Student: A tryptophan stands out on a helix late in this target, a BadM/Rrf2 family transcriptional regulator from Paracoccus.

The target is: MISQKTKYAIKALMTLGDELASGGSALTIEEIAQRSGAPKRFLEHIMLELRNAGYVGSRRGRAGGYVLIKPAQEISIGELLRQVDGPIAPLPCLSRRSYQRCEDCDDEKTCRLRKMFGQVFWSYLLLIESLTLEDLLDQGDLPEIPEIGVA

The starting nanobody is: QVQLQESGGGLVQAGESLRLSCAASGGTDDILAMGWFRQAPGKEREFVASIVVGLGVTYAMDFVKGRFTISRDNSKNTLYLQMNSLKPEDTAVYYCAAIDYSSGYSYLRDYDYWGQGTQVTVSS

A model of the two together, with the target as the first chain:
């Protein structure tokens, strides 16, 4: 579900967020790669996308690099997933953008599989949209799993 | 078509509680999720909390976490928002929203059905 590119984008932002929180400054692509474990080729492309989307700023010069400019508490993890990977759906019949009816479908309104995956996927969206980059930083706390109502 | 009607808004003092209700009718068996949004004067509408119908998974945004509780009575098709420890910054029109399975979705805040709103005013 989460692409390798999205994983590396999140890891790069975590690295920059941790650096900023500790009072540091801009990091070069090489420093981000070393600390995040993300391959440099991925980071070169990813950092341009993140800069164009307003998450990071770049600085010129011999010690040029990247710095987090959007506050970590304002960066939704779900927003990042959509920025990097775009919208996704768990089934073709649940896709708003590329809807497809199943070949064996009799009635979508009574399809129990569609209802189950719809509920599961919306629950995933609630969790991931509600998490922020701040929750992933060294000093952050991941929220507890939301209370699940009695079925 | 799903129809939503909010109630329970009003004027309260800081620190008091209110409980908002949202009655759903029409096509309610197809509702996937319901949520609460709010819009303060001069500001954009913002997401407050949501519940997945069926599984009952809930979430509330950090700015209301611990103070607001979303719940739903399935037998009455009624969504609730229990608002405790209210602050003046909670002053807004509160909207009930829903999405059904036929609409598809891409985003948490991509709801198709909306109520007319109920005013909540918290005085200091």
């Amino acid at each position: 579900m989460i692409s390798q590119k999205t994983k590396y984008a999140i890891k790069a932002l975590m690295t920059l967020g941790d650096e900023l929180a500790s009072g540091g400054s801009a990091l070069t692509i090489e420093e981000i790669a070393q600390r995040s474990g993300a391959p440099k080729r991925f980071l070169e492309h990813i950092m341009l996308e993140l800069r164009n989307a307003g998450y990071v700023g770049s600085r010129r010069g011999r010690a040029g690099g990247y710095v987090l400019i959007k506050p970590a508490q304002e960066i939704s993890i779900g927003e990042l997933l959509r920025q990097v990977d775009g919208p996704i759906a768990p089934l073709p019949c649940l896709s708003r953008r590329s809807y497809q009816r199943c070949e064996d479908c009799d009635d979508e309104k009574t399809c129990r599989l569609r209802k189950m995956f719809g509920q599961v996927f919306w629950s995933y969206l609630l969790l991931i949209e509600s998490l922020t980059l701040e929750d992933l930083l060294d000093q952050g706390d991941l929220p507890e799993i939301p209370e699940i109502g009695v079925a | 078509q799903v129809q939503l009607q909010e109630s329970g808004g009003g004027l309260v003092q800081a620190g008091e509680s209110l409980r908002l209700s949202c009655a759903a009718s029409g096509g309610t068996d197809d509702i996937l999720a319901m949520g609460w949004f709010r819009q303060a004067p001069g500001k954009e509408r913002e997401f407050v909390a949501s519940i997945v119908v069926g599984l009952g998974v809930t979430y509330a945004m950090d700015f209301v976490k611990g103070r607001f509780t979303i719940s739903r009575d399935n037998s009455k098709n009624t969504l609730y928002l229990q608002m405790n420890s209210l602050k003046p910054e909670d002053t807004a029109v509160y909207y009930c929203a829903a999405i059904d399975y036929s609409s598809g979705y891409s985003y948490l805040r991509d709801y198709d059905y909306w109520g007319q709103g109920t005013q909540v005013t918290v005085s200091s």

Tutor: That is the target's Trp122. Every structure and outcome here is predicted by computer, not measured. The swaps are all in the nanobody, numbered straight along its chain, and the starting design is our first lead.

Student: Would the variant with Leu32 to His in CDR1 and Leu55 to Ser in CDR2 bind better or worse?

Tutor: Worse, by prediction. Both swaps trade a greasy side chain for a polar one, but neither design docks convincingly, so contacts offer no explanation.

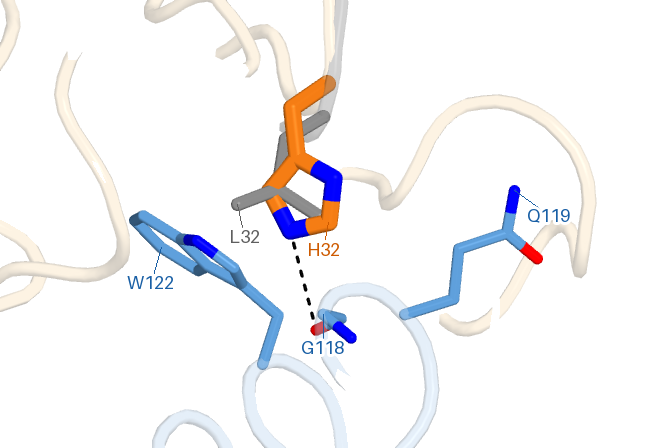
Leu32 to His near the target's Gly118, Gln119 and Trp122, with the old side chain gray, the new one orange and target residues blue. Here and below, any dashes link polar atoms that lie close in one sampled model; some don't hold up in repeat predictions, and the text doesn't count them.

Student: Does Ser50 to Pro, in CDR2, strengthen binding?

Tutor: No, predicted binding weakens. Proline removes a hydroxyl and constrains the backbone, though without a reliable pose the cause is uncertain.

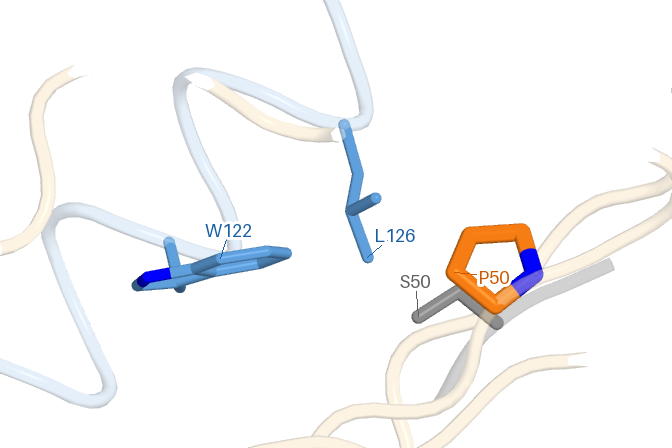
Ser50 to Pro near the target's Trp122 and Leu126.

Student: Does Leu108 to Arg, in CDR3, hurt binding?

Tutor: No, predicted binding is essentially unchanged. The placement stays uncertain despite the added charge, and we keep the starting design.

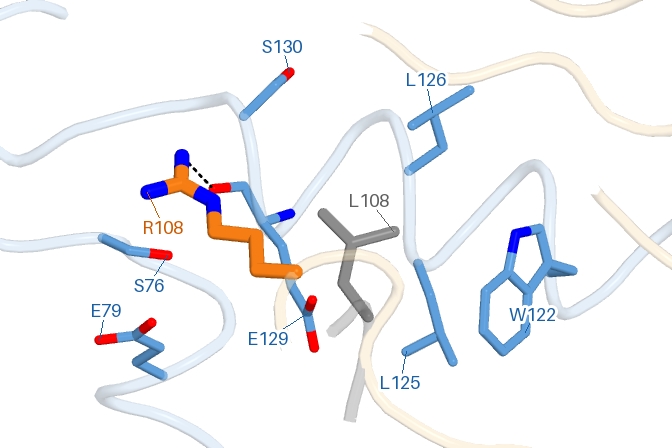
Leu108 to Arg near the target's Trp122, Leu125 and Glu129.

Student: I'm tempted to skip Tyr105 to Leu with Leu108 to Thr, both in CDR3. Would I miss a better binder?

Tutor: Yes, it is predicted to bind better and becomes the current lead. A credible pose appears. Leu105 nestles against the target's Pro90, Leu94, Phe121 and Trp122, and its backbone bonds to Leu94. Thr108 touches the target's Trp122, Leu125 and Leu126 while hydrogen-bonding to Glu129. Both suit their surroundings, but we can't divide the credit.

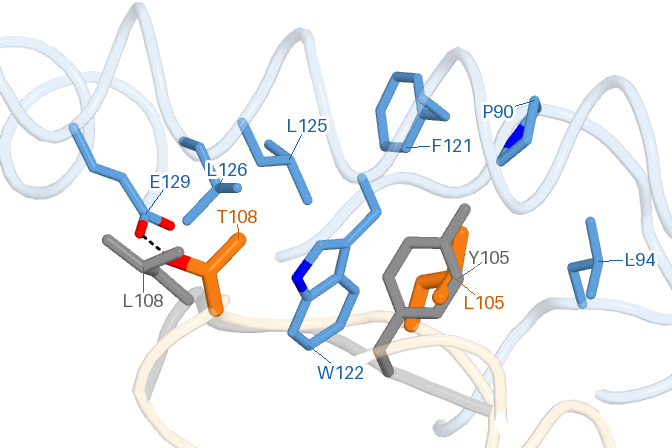
Tyr105 to Leu and Leu108 to Thr beside the target's Leu94, Phe121, Trp122 and Glu129.

Student: Would Tyr101 to Ile, in CDR3, bind better or worse than the current lead?

Tutor: Worse, in the model. The tyrosine rests on the target's Lys115 and hydrogen-bonds to Gln119 and, through its backbone, Arg114. With isoleucine the pose becomes uncertain, so this lead may depend on the Gln119 bond.

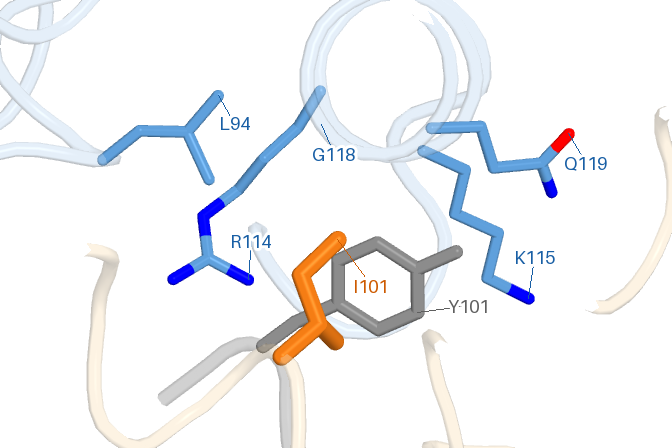
Tyr101 to Ile near the target's Arg114, Lys115 and Gln119.

Student: Do Ile99 to Val, Gly104 to Arg and Tyr107 to Trp, all in CDR3, strengthen binding?

Tutor: Yes, stronger binding is predicted, and all three carry forward. Val99 keeps the contact with the target's Trp122. Where glycine only grazes the target, Arg104 lies along its Arg96 and Tyr99, with a backbone bond to Arg96. Trp107 retains the target's Arg82 and Glu129 but loses Glu79. Elsewhere, the binder's Ser103 gains a backbone bond to Arg114, while its Asp110 loses a salt bridge to Arg96. No single swap can claim the gain.

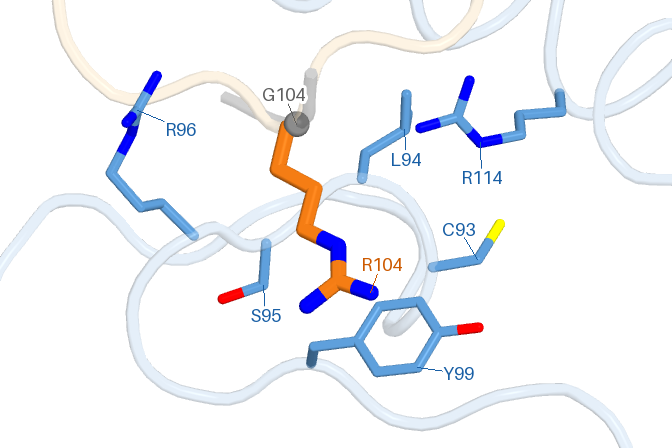
Gly104 to Arg beside the target's Arg96 and Tyr99.

Student: Does Thr108 to Ala hurt?

Tutor: Yes, it hurts predicted binding. Alanine still touches the target's Trp122, Leu125 and Leu126 and keeps the backbone bond to Glu129. It has no hydroxyl to offer that carboxylate, which probably explains the decline.

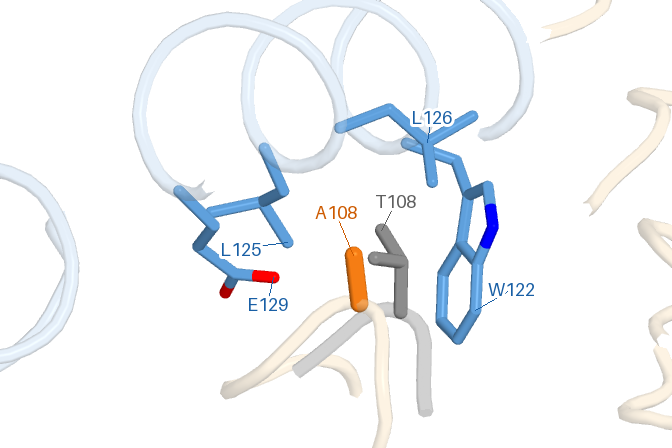
Thr108 to Ala beside the target's Trp122, Leu125, Leu126 and Glu129.

Student: I'm tempted to skip Tyr101 to Ile on this newer lead. Would I miss a better binder?

Tutor: Yes, here it is predicted to bind better, so it stays. Isoleucine gives up the target's Gln119 but keeps Lys115 and Arg114. The binder's Val53 gains a backbone bond to Gln119, and its Ser102 one to Arg114. Perhaps the remodelled CDR3 now holds without tyrosine: a swap's value depends on its neighbours.

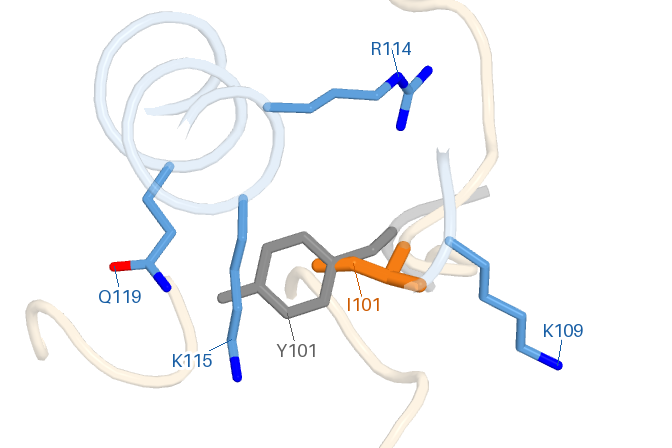
Tyr101 to Ile beside the target's Arg114, Lys115 and Gln119.

Student: Would Arg104 to Leu bind better or worse?

Tutor: Far worse, by prediction. Arginine lies against the target's Ser95, Arg96 and Tyr99, and with leucine no dependable pose remains. That polar loop may prefer a long side chain with a polar tip.

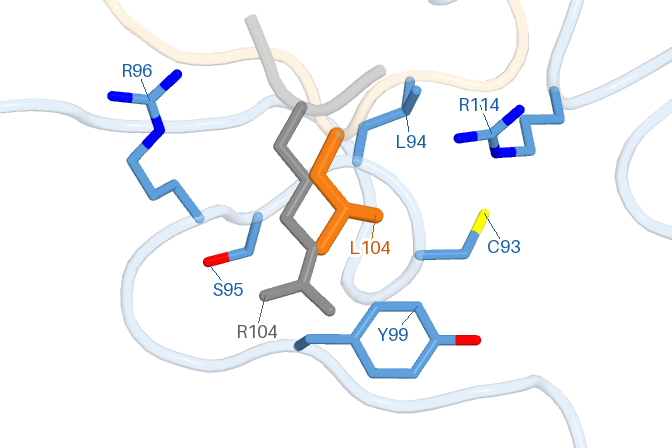
Arg104 to Leu near the target's Ser95, Arg96 and Tyr99.

Student: Does Ser106 to Gly, in CDR3, strengthen binding?

Tutor: Yes, predicted binding strengthens, giving a new lead. Serine presses on the target's Arg96, whereas glycine only brushes it, and the binder's Leu105 gains a backbone bond to Arg96. Extra room or flexibility may let the loop settle. Farther off, the binder's Thr58 and framework Lys65 gain contacts with Gly149 and Glu147 in the target's tail.

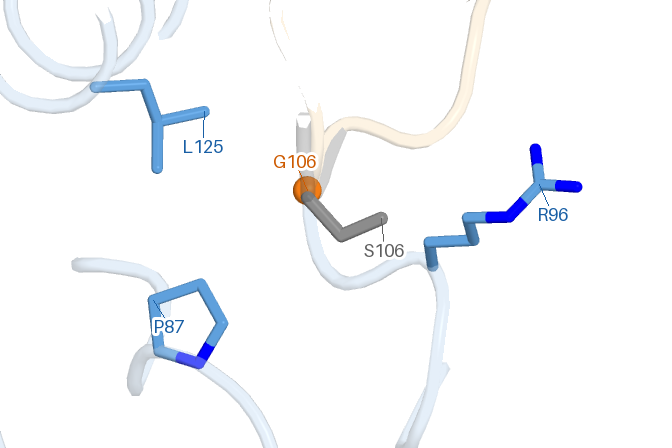
Ser106 to Gly near the target's Pro87, Arg96 and Leu125.

Student: Does Gly106 to Arg hurt?

Tutor: Yes, predicted binding falls sharply. The arginine meets the target's Arg96, the backbone bond from the binder's Leu105 to that residue disappears, and some tail contacts go too. Crowding seems likely, perhaps worsened by like charges.

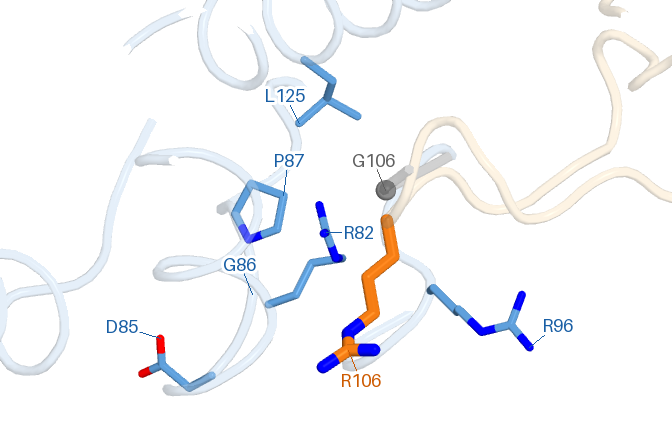
Gly106 to Arg near the target's Arg82, Pro87 and Arg96.

Student: I'm tempted to skip Gly56 to Ala and Thr58 to Ala in CDR2, with Tyr111 to His in CDR3. Would I miss a better binder?

Tutor: No, predicted binding declines steeply, and the pose becomes unreliable. In the lead, Gly56 and Thr58 pair backbones with the target's Ala151 and Gly149, Thr58's hydroxyl also bonds to Gly149, and Tyr111 leans on Trp122. Disturbing any of these could be responsible.

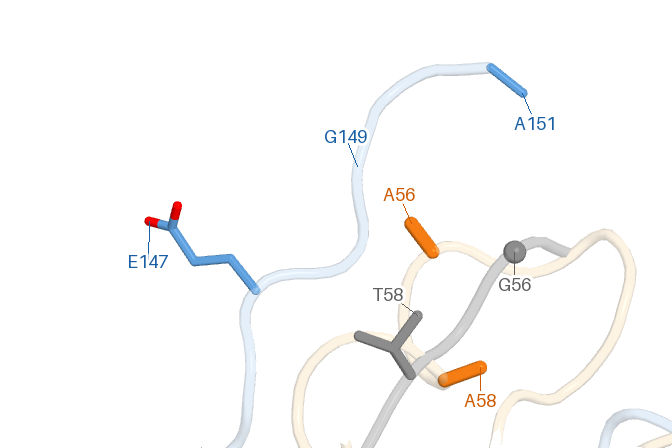
Gly56 to Ala and Thr58 to Ala near the target's Glu147, Gly149 and Ala151.

Student: Would Ser103 to Val, Gly106 to Glu and Asp110 to Ser, all in CDR3, bind better or worse?

Tutor: Much worse, in the model. Val103 keeps the backbone bond to the target's Arg114. Glu106 comes up against the target's Arg96, while Ser110 cannot make the salt bridge that aspartate has regained there. The binder's Ser50 also loses its hydrogen bond to Trp122. Crowding at 106 would fit again, despite the opposite charge, but it isn't isolated here.

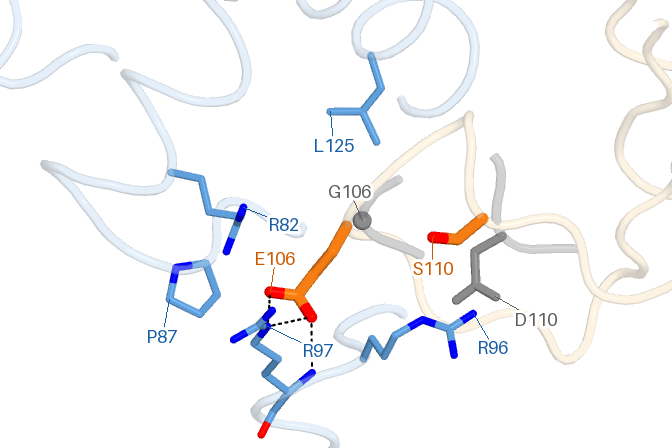
Gly106 to Glu and Asp110 to Ser near the target's Arg82 and Arg96.

Student: Do Asp30 to Gln in CDR1, Val53 to Ala in CDR2 and Tyr111 to Lys strengthen binding?

Tutor: No, predicted binding weakens greatly, leaving no trustworthy pose. Glutamine lacks the charge for Asp30's salt bridge to the target's Lys109, and lysine lacks the ring Tyr111 sets against Trp122. Val53 only skims the target's Gln119, so I suspect the other two, without proof.

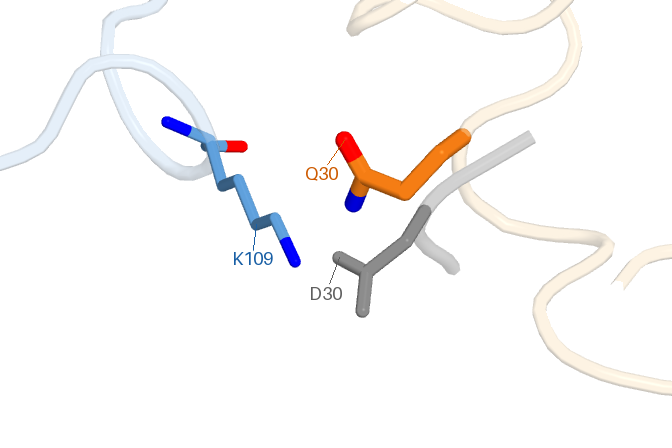
Asp30 to Gln near the target's Lys109.

Student: Does Thr108 to Arg hurt?

Tutor: Yes, it badly hurts predicted binding. Arginine gains a salt bridge to the target's Glu129 but loses contact with Trp122, and the binder's Thr58 loses its hydroxyl bond to Gly149. Arginine is tolerated in the poorly docked starting design, but its bulk may disturb this established fit.

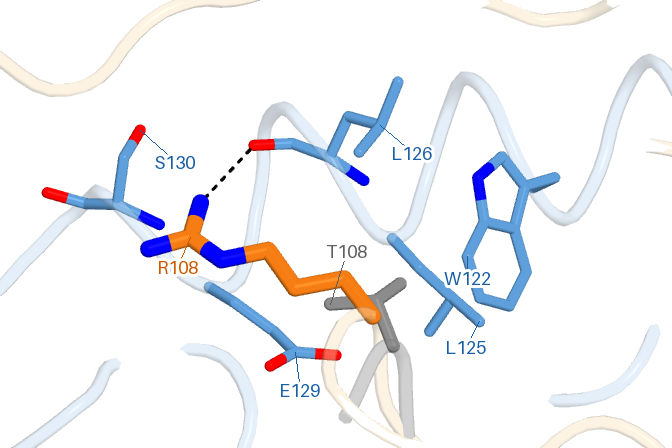
Thr108 to Arg beside the target's Trp122, Leu126 and Glu129.

Student: Which design is best overall?

Tutor: The lead that acquires Gly106, along with Val99, Ile101, Arg104, Leu105, Trp107 and Thr108. It is predicted to bind far better than the start, with moderate confidence in the interface.

Its sequence is: QVQLQESGGGLVQAGESLRLSCAASGGTDDILAMGWFRQAPGKEREFVASIVVGLGVTYAMDFVKGRFTISRDNSKNTLYLQMNSLKPEDTAVYYCAAVDISSRLGWTRDYDYWGQGTQVTVSS

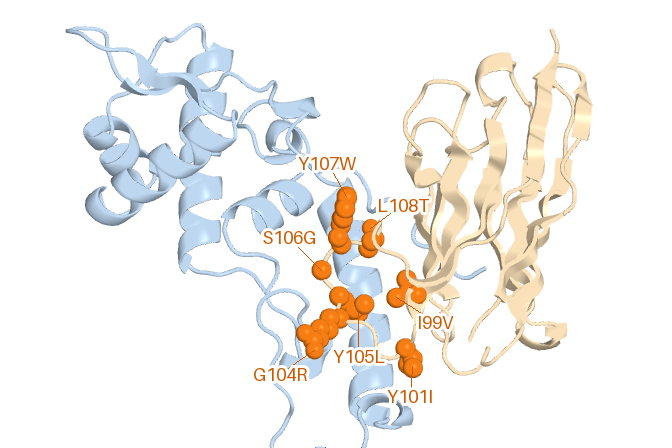
The final complex, with the target pale blue, the binder pale orange and side chains that differ from the start as orange spheres.

Student: So what does this target want?

Tutor: The predictions favor surrounding its Trp122 with nonpolar and aromatic side chains, here the binder's Val99, Leu105 and Tyr111. Binder position 108 does best with threonine, compact enough to sit by Trp122 and able to hydrogen-bond to Glu129. By the target's Arg96, they favor arginine at 104 and glycine at 106. The backbone of binder residues 101 to 103 holds the target's Arg114, with isoleucine preferred at 101 only once CDR3 is remodelled.

On weaker evidence, they favor keeping the binder's Asp30 and Asp110 opposite the target's Lys109 and Arg96, and its Gly56 and Thr58 along the target's tail. They argue against leucine at 104, bulk at 106, and alanine or arginine at 108, even when a new salt bridge is on offer.